The target was a FERM domain-containing protein from Streptomyces.

Target sequence: MPSKFVTPDPQEIVNALGVEPETTGETQTTVNLVDVTGEDLTFSYDAVGQSVTVRWCTPSGKVLLNMFREGAILLRVQEGDGETRLVVEFETGDTSGELRVQVFPEVSITETSLFS

Starting minibinder: HVEVRVRRIELEEVAPGFLIARVTADINGERQRAKLFLKEVDGRWKVYGGIVGLSREERREAREQIAEVINRLAPELLRKMRERGVDTYTYEFQ

Backbone model:
């Protein structure tokens, strides 16, 4: 049936980011990245719903990004080359893709998609 | 009120003006490890990152105390790192 959304052990997120993920719904987990980035940035994922949400605002409250994506199959935390980031891989019937949420040195959000 | 006693700092220069500090400290009497992110702003290192098991207010206080230690030591540690051609340096407190 549907692919599983493989997510990291919460301790991996703690070890990499120093942030405890919080349960914010029946199946949703939220990582509040304000302490890591100094920016109003929140990353949420739902292993059952196979989805992620990213919300990023300026200090004045302007929404820079508010996105929701389904079809997530893997979330991992990466540390390398001086960067720390969350990486999500997506697979749907017609689309595969990747979302990168870099939290250090600077916040950078990059998404790629391939249609088939 | 949060009492912080820093025991060990591993400092990594990831780019000019950007460091990672892996800190071991006794915080309110309990040994903790934290990965902190450092950005140089106006000649000082601003410290970001979370510390597990602390409230938001306690984390802010702990980061401020750790930042004081880091800003005192970082110029010398970075100088040593550059003299030795390394990207990391570990400092341990008595």
């Amino acid at each position: 049936m549907p692919s599983k959304f493989v997510t990291p052990d919460p301790q991996e997120i703690v070890n990499a980011l120093g942030v405890e993920p919080e349960t914010t719904g029946e199946t949703q987990t939220t990582v509040n990245l304000v302490d890591v980035t100094g920016e109003d940035l929140t990353f949420s994922y739902d292993a059952v719903g196979q989805s992620v949400t990213v919300r990023w605002c300026t200090p004045s409250g302007k929404v820079l990004l508010n996105m929701f994506r389904e079809g997530a199959i893997l979330l991992r935390v990466q540390e390398g080359d001086g960067e720390t980031r969350l990486v999500v891989e997506f697979e749907t019937g017609d689309t595969s893709g990747e979302l990168r949420v870099q939290v250090f040195p600077e916040v950078s959000i990059t998404e790629t998609s391939l249609f088939s | 009120h949060v009492e912080v006693r820093v025991r060990r700092i591993e400092l990594e220069e990831v780019a000019p003006g950007f460091l990672i500090a892996r800190v071991t400290a006794d915080i309110n009497g309990e040994r903790q490890r934290a990965k902190l992110f450092l950005k140089e702003v106006d000649g000082r290192w601003k410290v970001y990152g979370g510390i597990v098991g602390l409230s938001r207010e306690e984390r802010r206080e702990a980061r401020e105390q750790i930042a004081e230690v880091i800003n005192r030591l970082a110029p010398e540690l970075l100088r040593k790192m550059r003299e030795r051609g390394v990207d990391t340096y570990t400092y341990e407190f008595q």

Every structure and binding outcome here is a prediction from a modeled interface, not a measurement.

In round 1, with Phe18Leu and Gly50Ser introduced, the binder's predicted affinity rose sharply. On its second strand, Leu18 still lay against target Phe104 and Pro105 but no longer reached Glu106. Loop residue Ser50 met target Val19 and Asp35, where glycine had only grazed the surface. Binder Lys35 and Lys39 also gained hydrogen bonds to the target backbone, suggesting a better overall seating. Neither mutation could be credited alone, and both were carried forward.

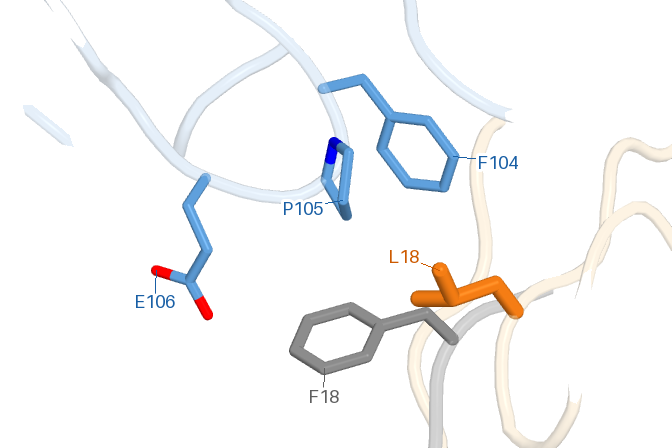
Phe18Leu beside target Phe104, Pro105 and Glu106, with the old side chain gray, the new one orange and target residues blue. Here and below, any dashes link polar atoms that lie close in one sampled model; some don't hold up in repeat predictions, and the text doesn't count them.

In round 2, the binder with Phe37Arg and Ser50Gly was predicted to be comparable to the best design so far. On the third strand, Phe37 had rested against target Leu17, Val36 and Phe104. Arginine kept the Phe104 contact, formed a salt bridge with target Glu79 and hydrogen-bonded to Thr84 and the Ala16 backbone. Gly50 made a backbone hydrogen bond with target Leu17, but binder Lys35 lost its bonds to target Asn15 and Ala16. Gains and losses may have canceled, and the pair was not kept.

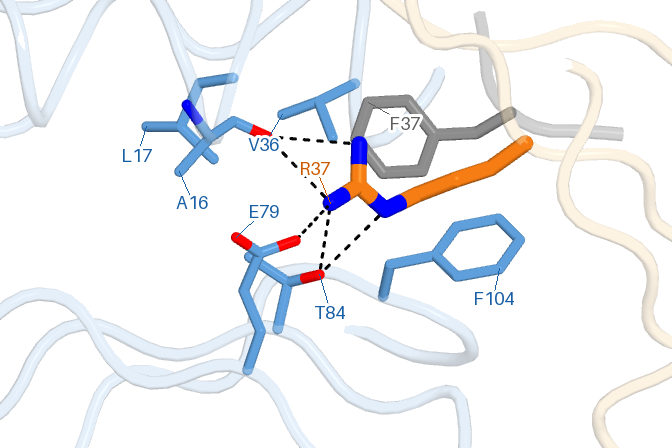
Phe37Arg with target Ala16, Glu79, Thr84 and Phe104.

In round 3, Phe37Glu, Gly49Asn, Val52Tyr and Arg63Lys together seemed highly unfavorable to predicted binding, and no reliable complex emerged. Glutamate may have been repelled by target Glu79, while the mutations at binder 49 and 63 altered two partners of target Asp35.

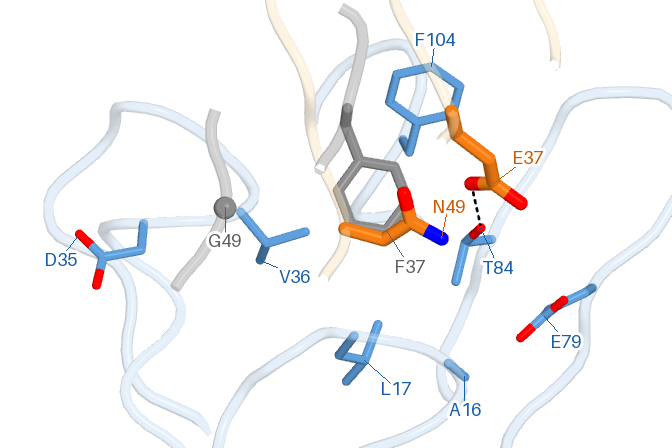
Phe37Glu and Gly49Asn with target Asp35, Glu79 and Phe104.

Under Lys35Glu, Leu38Gly, Tyr48Ile and Arg59Ala in round 4, predicted affinity went down steeply. The binder could not be placed with confidence. Its Lys35 and Arg59 had formed salt bridges with target Glu79 and Asp35, respectively, so reversing one charge and removing the other probably suited this acidic surface poorly.

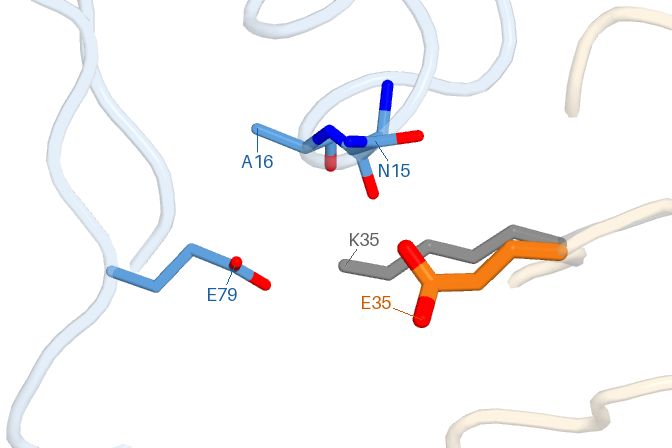
Lys35Glu, laid onto the earlier pose, with target Asn15, Ala16 and Glu79.

Once Leu18Trp and Leu38Trp were introduced in round 5, the design became a far weaker predicted binder, with no clear docking position. Binder Leu18 had sat against target Phe104 and Pro105, while Leu38 only brushed Phe104. Two bulky indole rings may have crowded that patch or disturbed the binder's own packing.

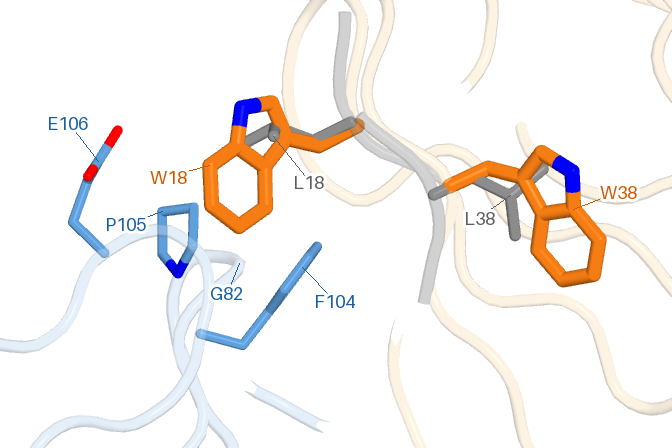
Leu18Trp and Leu38Trp, laid onto the earlier pose, with target Phe104 and Pro105.

With Tyr48Phe, Gly49Met, Ser50Gly and Arg59Ser introduced in round 6, predicted affinity fell sharply and the arrangement became uncertain. Binder Gly49 had held target Asp35 through a backbone hydrogen bond, and Arg59 had held it through a salt bridge. Serine cannot replace that charge, and methionine may have strained a loop shape that glycine allowed.

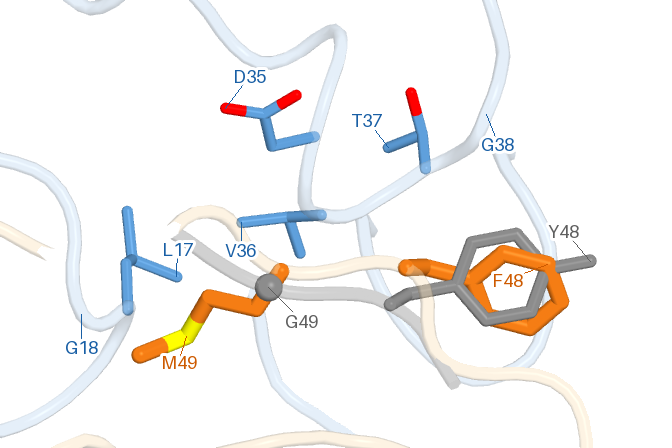
Tyr48Phe and Gly49Met, laid onto the earlier pose, with target Asp35, Val36 and Thr37.

In round 7, the binder with Lys35Met, Gly49Trp, Arg59Tyr and Arg63Tyr was a far weaker predicted hit than the best design so far. It had no dependable bound structure. Three positive side chains that had paired with target Glu79 or Asp35 became neutral, and hydrophobic bulk was apparently no substitute.

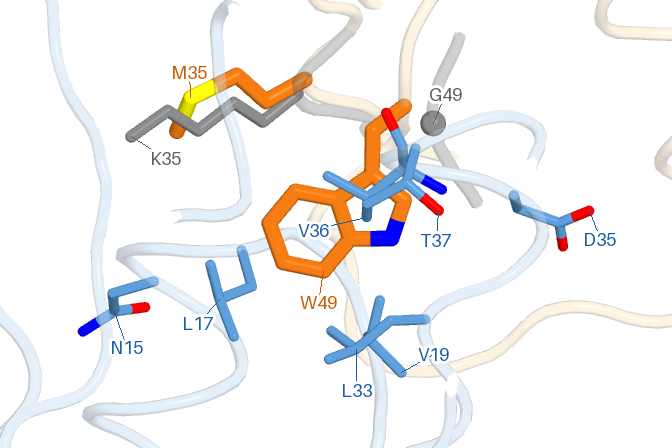
Gly49Trp and Lys35Met, laid onto the earlier pose, with target Asn15, Leu17 and Asp35.

In round 8, Gln32Arg, Phe37Arg, Tyr48Phe and Ser50Gly seemed favorable to predicted binding. Arg37 and Gly50 repeated their round 2 contacts, so the difference lay with the other two mutations. Binder position 32 had no lasting target contact before or after. On the fourth strand, Phe48 kept tyrosine's contacts with target Val36, Thr37 and Gly38 and also touched Phe104. Tyrosine had reached Phe104 in round 2 as well, so any benefit may have come from shedding a hydroxyl in a nonpolar spot, though Arg32 could not be excluded. All four were carried forward.

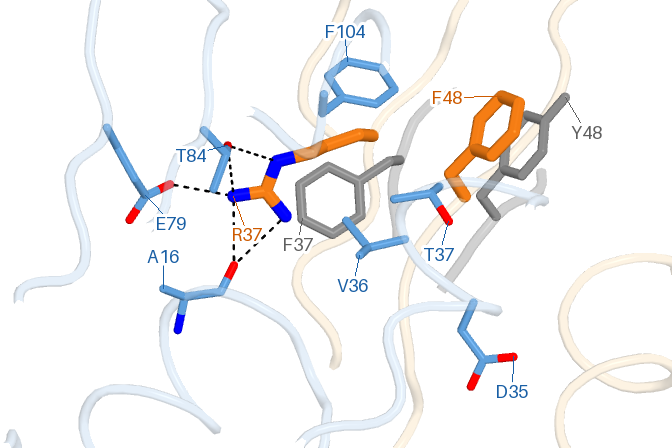
Phe37Arg and Tyr48Phe with target Val36, Glu79, Thr84 and Phe104.

Under Arg37Met, Lys39Leu, Ile51Val and Arg59Lys in round 9, predicted affinity dropped greatly, leaving no trustworthy placement. Methionine could not reproduce binder Arg37's bonds to target Glu79 and Thr84, nor leucine the bond from Lys39 to the backbone of target Pro105. Since nonpolar phenylalanine had served at binder 37, losing that charge was probably not the whole explanation.

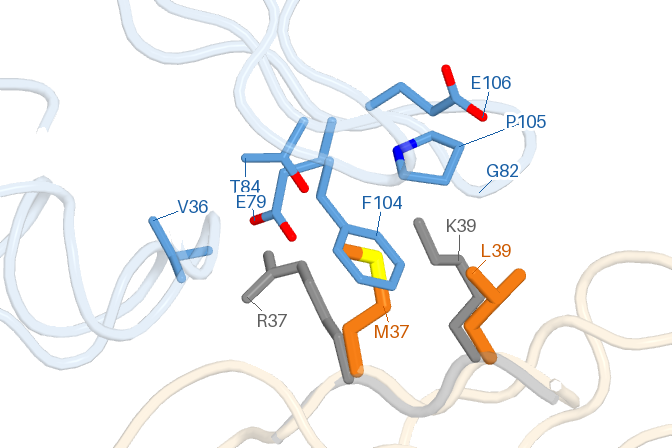
Arg37Met and Lys39Leu, laid onto the earlier pose, with target Glu79, Phe104 and Pro105.

Once Leu38Ile and Arg59Ser were introduced in round 10, the design became a much weaker predicted binder, and its docking was unresolved. Binder Leu38 had scarcely met the target, whereas Arg59 had reached from the helix to pair with target Asp35. The lost salt bridge was the likelier cause, although isoleucine might have upset the fold.

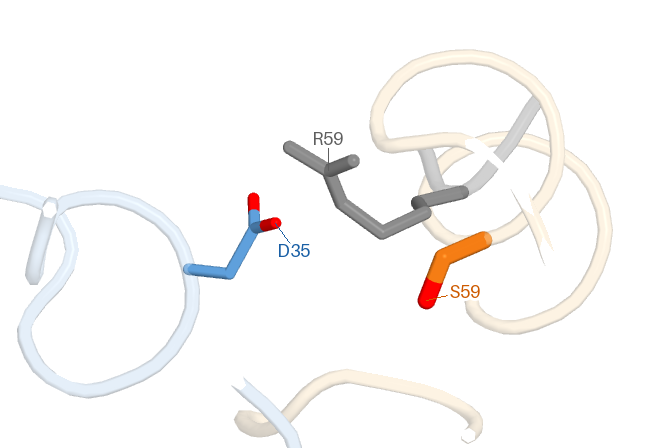
Arg59Ser with target Asp35.

With Lys35Arg, Gly49Met, Val52Ser and Arg59Ser introduced in round 11, predicted affinity fell steeply, and no convincing complex formed. Arginine preserved the charge facing target Glu79, and binder Val52 had been peripheral. Suspicion therefore fell on the two mutations shared with round 6, both affecting partners of target Asp35.

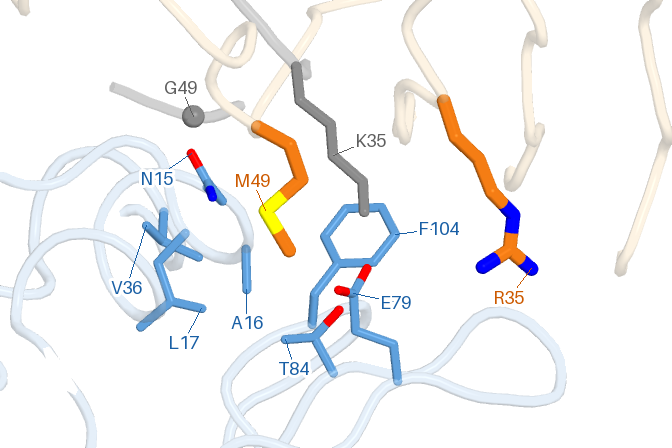
Gly49Met and Lys35Arg with target Ala16, Val36 and Glu79.

In round 12, the binder with Val52Ile and Arg63Ala was predicted to be far weaker than the best design so far. The larger Ile52 settled against target Val14, Gly18 and Val19, where valine had made only glancing contact. Ala63, however, gave up the salt bridge to target Asp35, and binder Gly50 lost its bond to target Leu17. Extra packing apparently could not repay those polar losses.

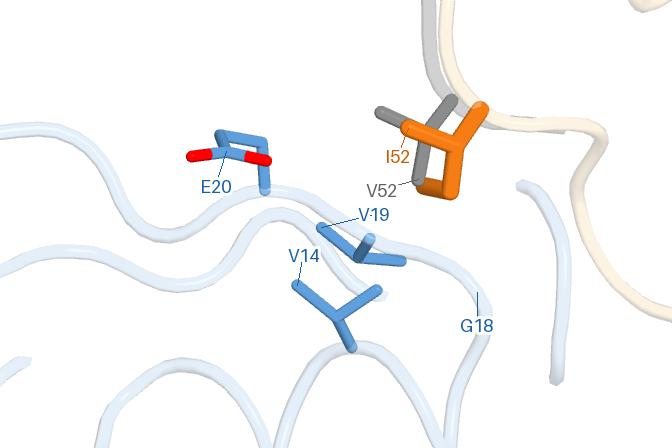
Val52Ile with target Val14, Gly18, Val19 and Glu20.

In round 13, Gly50Arg, Arg56Ser, Arg59Ser and Glu83Pro seemed very unfavorable to predicted binding, and the binder's position was left in doubt. Its Gly50 and Arg59 had engaged target Leu17 and Asp35, respectively, and both links were put at risk. Binder positions 56 and 83 had no stable target contact, but proline could have distorted the helix.

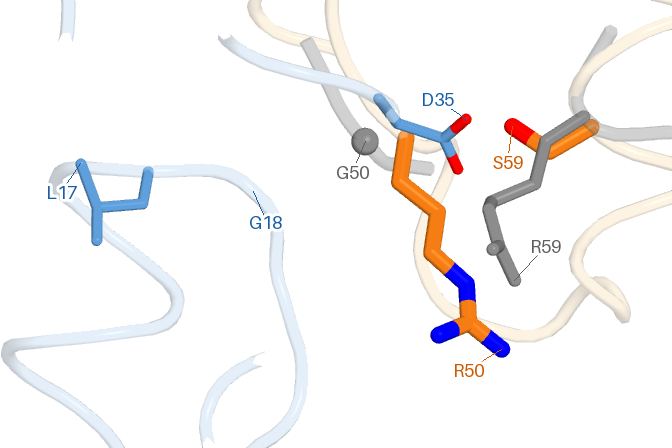
Gly50Arg and Arg59Ser with target Leu17, Gly18 and Asp35.

Under Arg37Trp, Lys39Tyr, Ile51Asn and Arg56Gln in round 14, predicted affinity went far down, with no well-defined complex. Binder Arg37 and Lys39 had each combined packing against target Phe104 with polar bonds nearby. Rigid aromatic rings probably could not do both jobs as those long, flexible, charged side chains had.

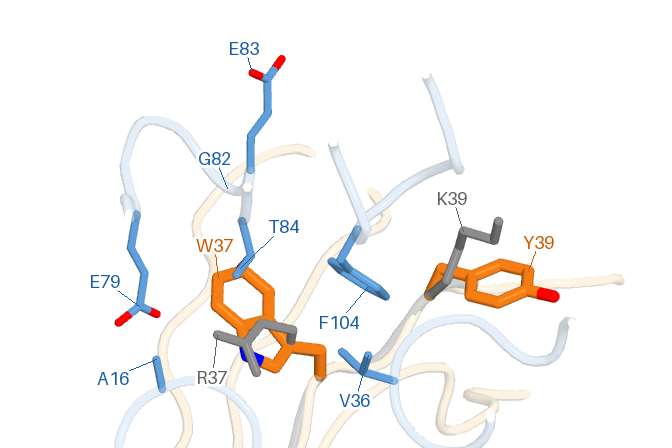
Arg37Trp and Lys39Tyr, laid onto the earlier pose, with target Glu79, Thr84 and Phe104.

Once Leu38Phe and Gly50Met were introduced in round 15, the design became a far weaker predicted binder that could not be reliably positioned. Methionine may have disrupted the backbone bond between binder Gly50 and target Leu17, at a position that had accepted small serine. Phenylalanine at binder 38, previously a marginal contact, could instead have crowded the fold.

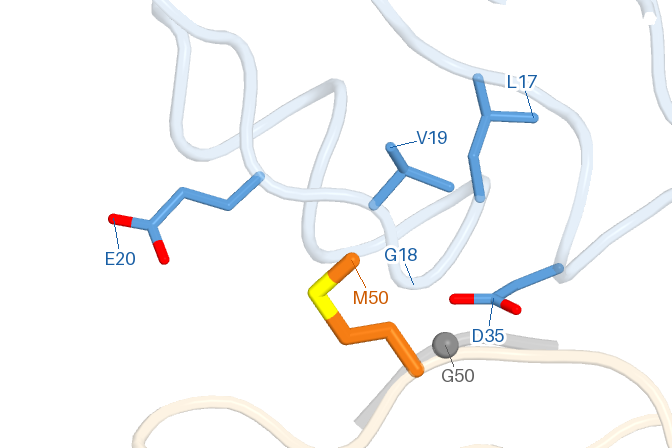
Gly50Met with target Leu17, Gly18, Val19 and Asp35.

With Ala34Leu and Arg84Glu introduced in round 16, predicted affinity rose. Neither position, on the binder's third strand and helix respectively, held a steady target contact before or after, so direct contacts did not explain the gain. Binder Ile51 acquired a backbone hydrogen bond with target Gly18, perhaps through a subtle adjustment of the fold. Both mutations were carried forward.

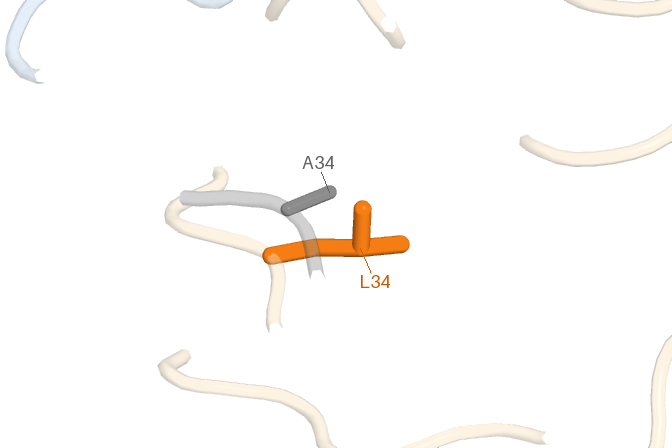
Ala34Leu, with no target residue near enough to draw.

In round 17, the binder with Lys39Ala and Gly50Asn was a much weaker predicted hit than the best design so far. Alanine lost all of Lys39's contacts with target Phe104, Pro105 and Glu106, which by then included a salt bridge. Asn50 hydrogen-bonded to the backbone of target Asn15, Ala16 and Gly18 in place of glycine's bond to Leu17, but the binder sat differently. New bonds in a shifted complex apparently did not make up for the old ones.

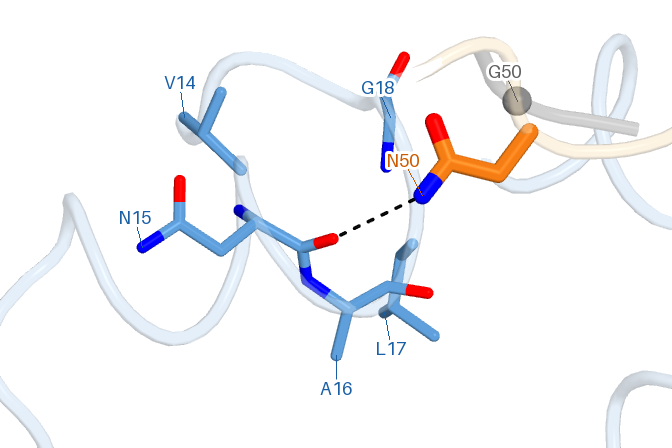
Gly50Asn, with the old binder laid onto the new pose, beside target Asn15, Ala16, Leu17 and Gly18.

In round 18, Leu18Met, Lys39Arg, Val52Thr and Arg63Val seemed strongly unfavorable to predicted binding and gave no secure arrangement. The first three were fairly conservative changes near target Phe104, Pro105 and Val14. Valine at binder 63 removed a salt bridge to target Asp35, making it the leading suspect, as in round 12.

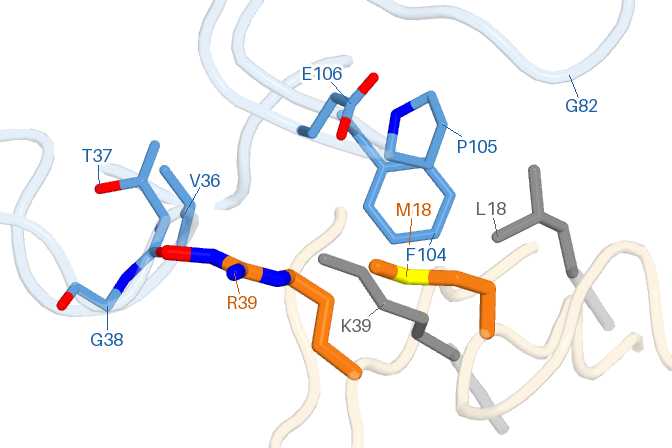
Lys39Arg and Leu18Met with target Phe104, Pro105 and Glu106.

The best design overall came from round 16 and was predicted to bind far better than the start, with a confidently modeled interface. It carried Phe18Leu, Gln32Arg, Ala34Leu, Phe37Arg, Tyr48Phe and Arg84Glu, with position 50 back at glycine.

Final sequence: HVEVRVRRIELEEVAPGLLIARVTADINGERRRLKLRLKEVDGRWKVFGGIVGLSREERREAREQIAEVINRLAPELLRKMREEGVDTYTYEFQ

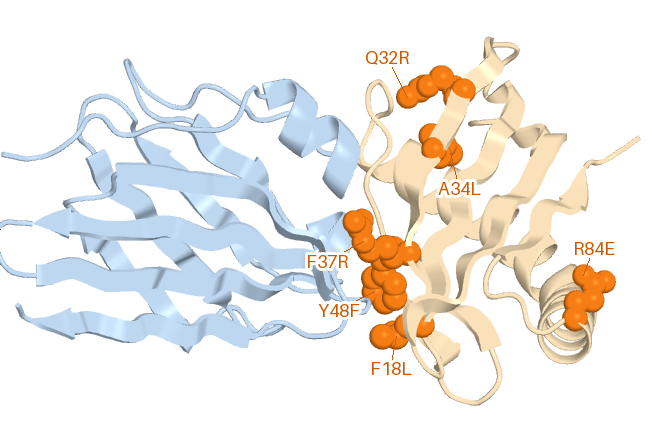
The final complex, with the target pale blue, the binder pale orange and side chains that differ from the start as orange spheres.

The predictions favored a binder that met the target's acidic residues with long, positive side chains: Arg59 and Arg63 at target Asp35, Lys35 and Arg37 at target Glu79, and Lys39 at target Glu106. Phenylalanine was also workable at binder 37. They favored nonpolar Leu18 and Phe48 around target Phe104, Pro105 and Val36, and a Gly49, Gly50 and Ile51 loop whose backbone bonded to target Asp35, Leu17 and Gly18. They disfavored designs that replaced either of the arginines at 59 and 63 or Lys39, put acids at binder 35 or 37, altered binder Gly49 or Leu38, or went larger than serine at 50. Because mutations always came in groups, each of these single-position preferences remained an inference.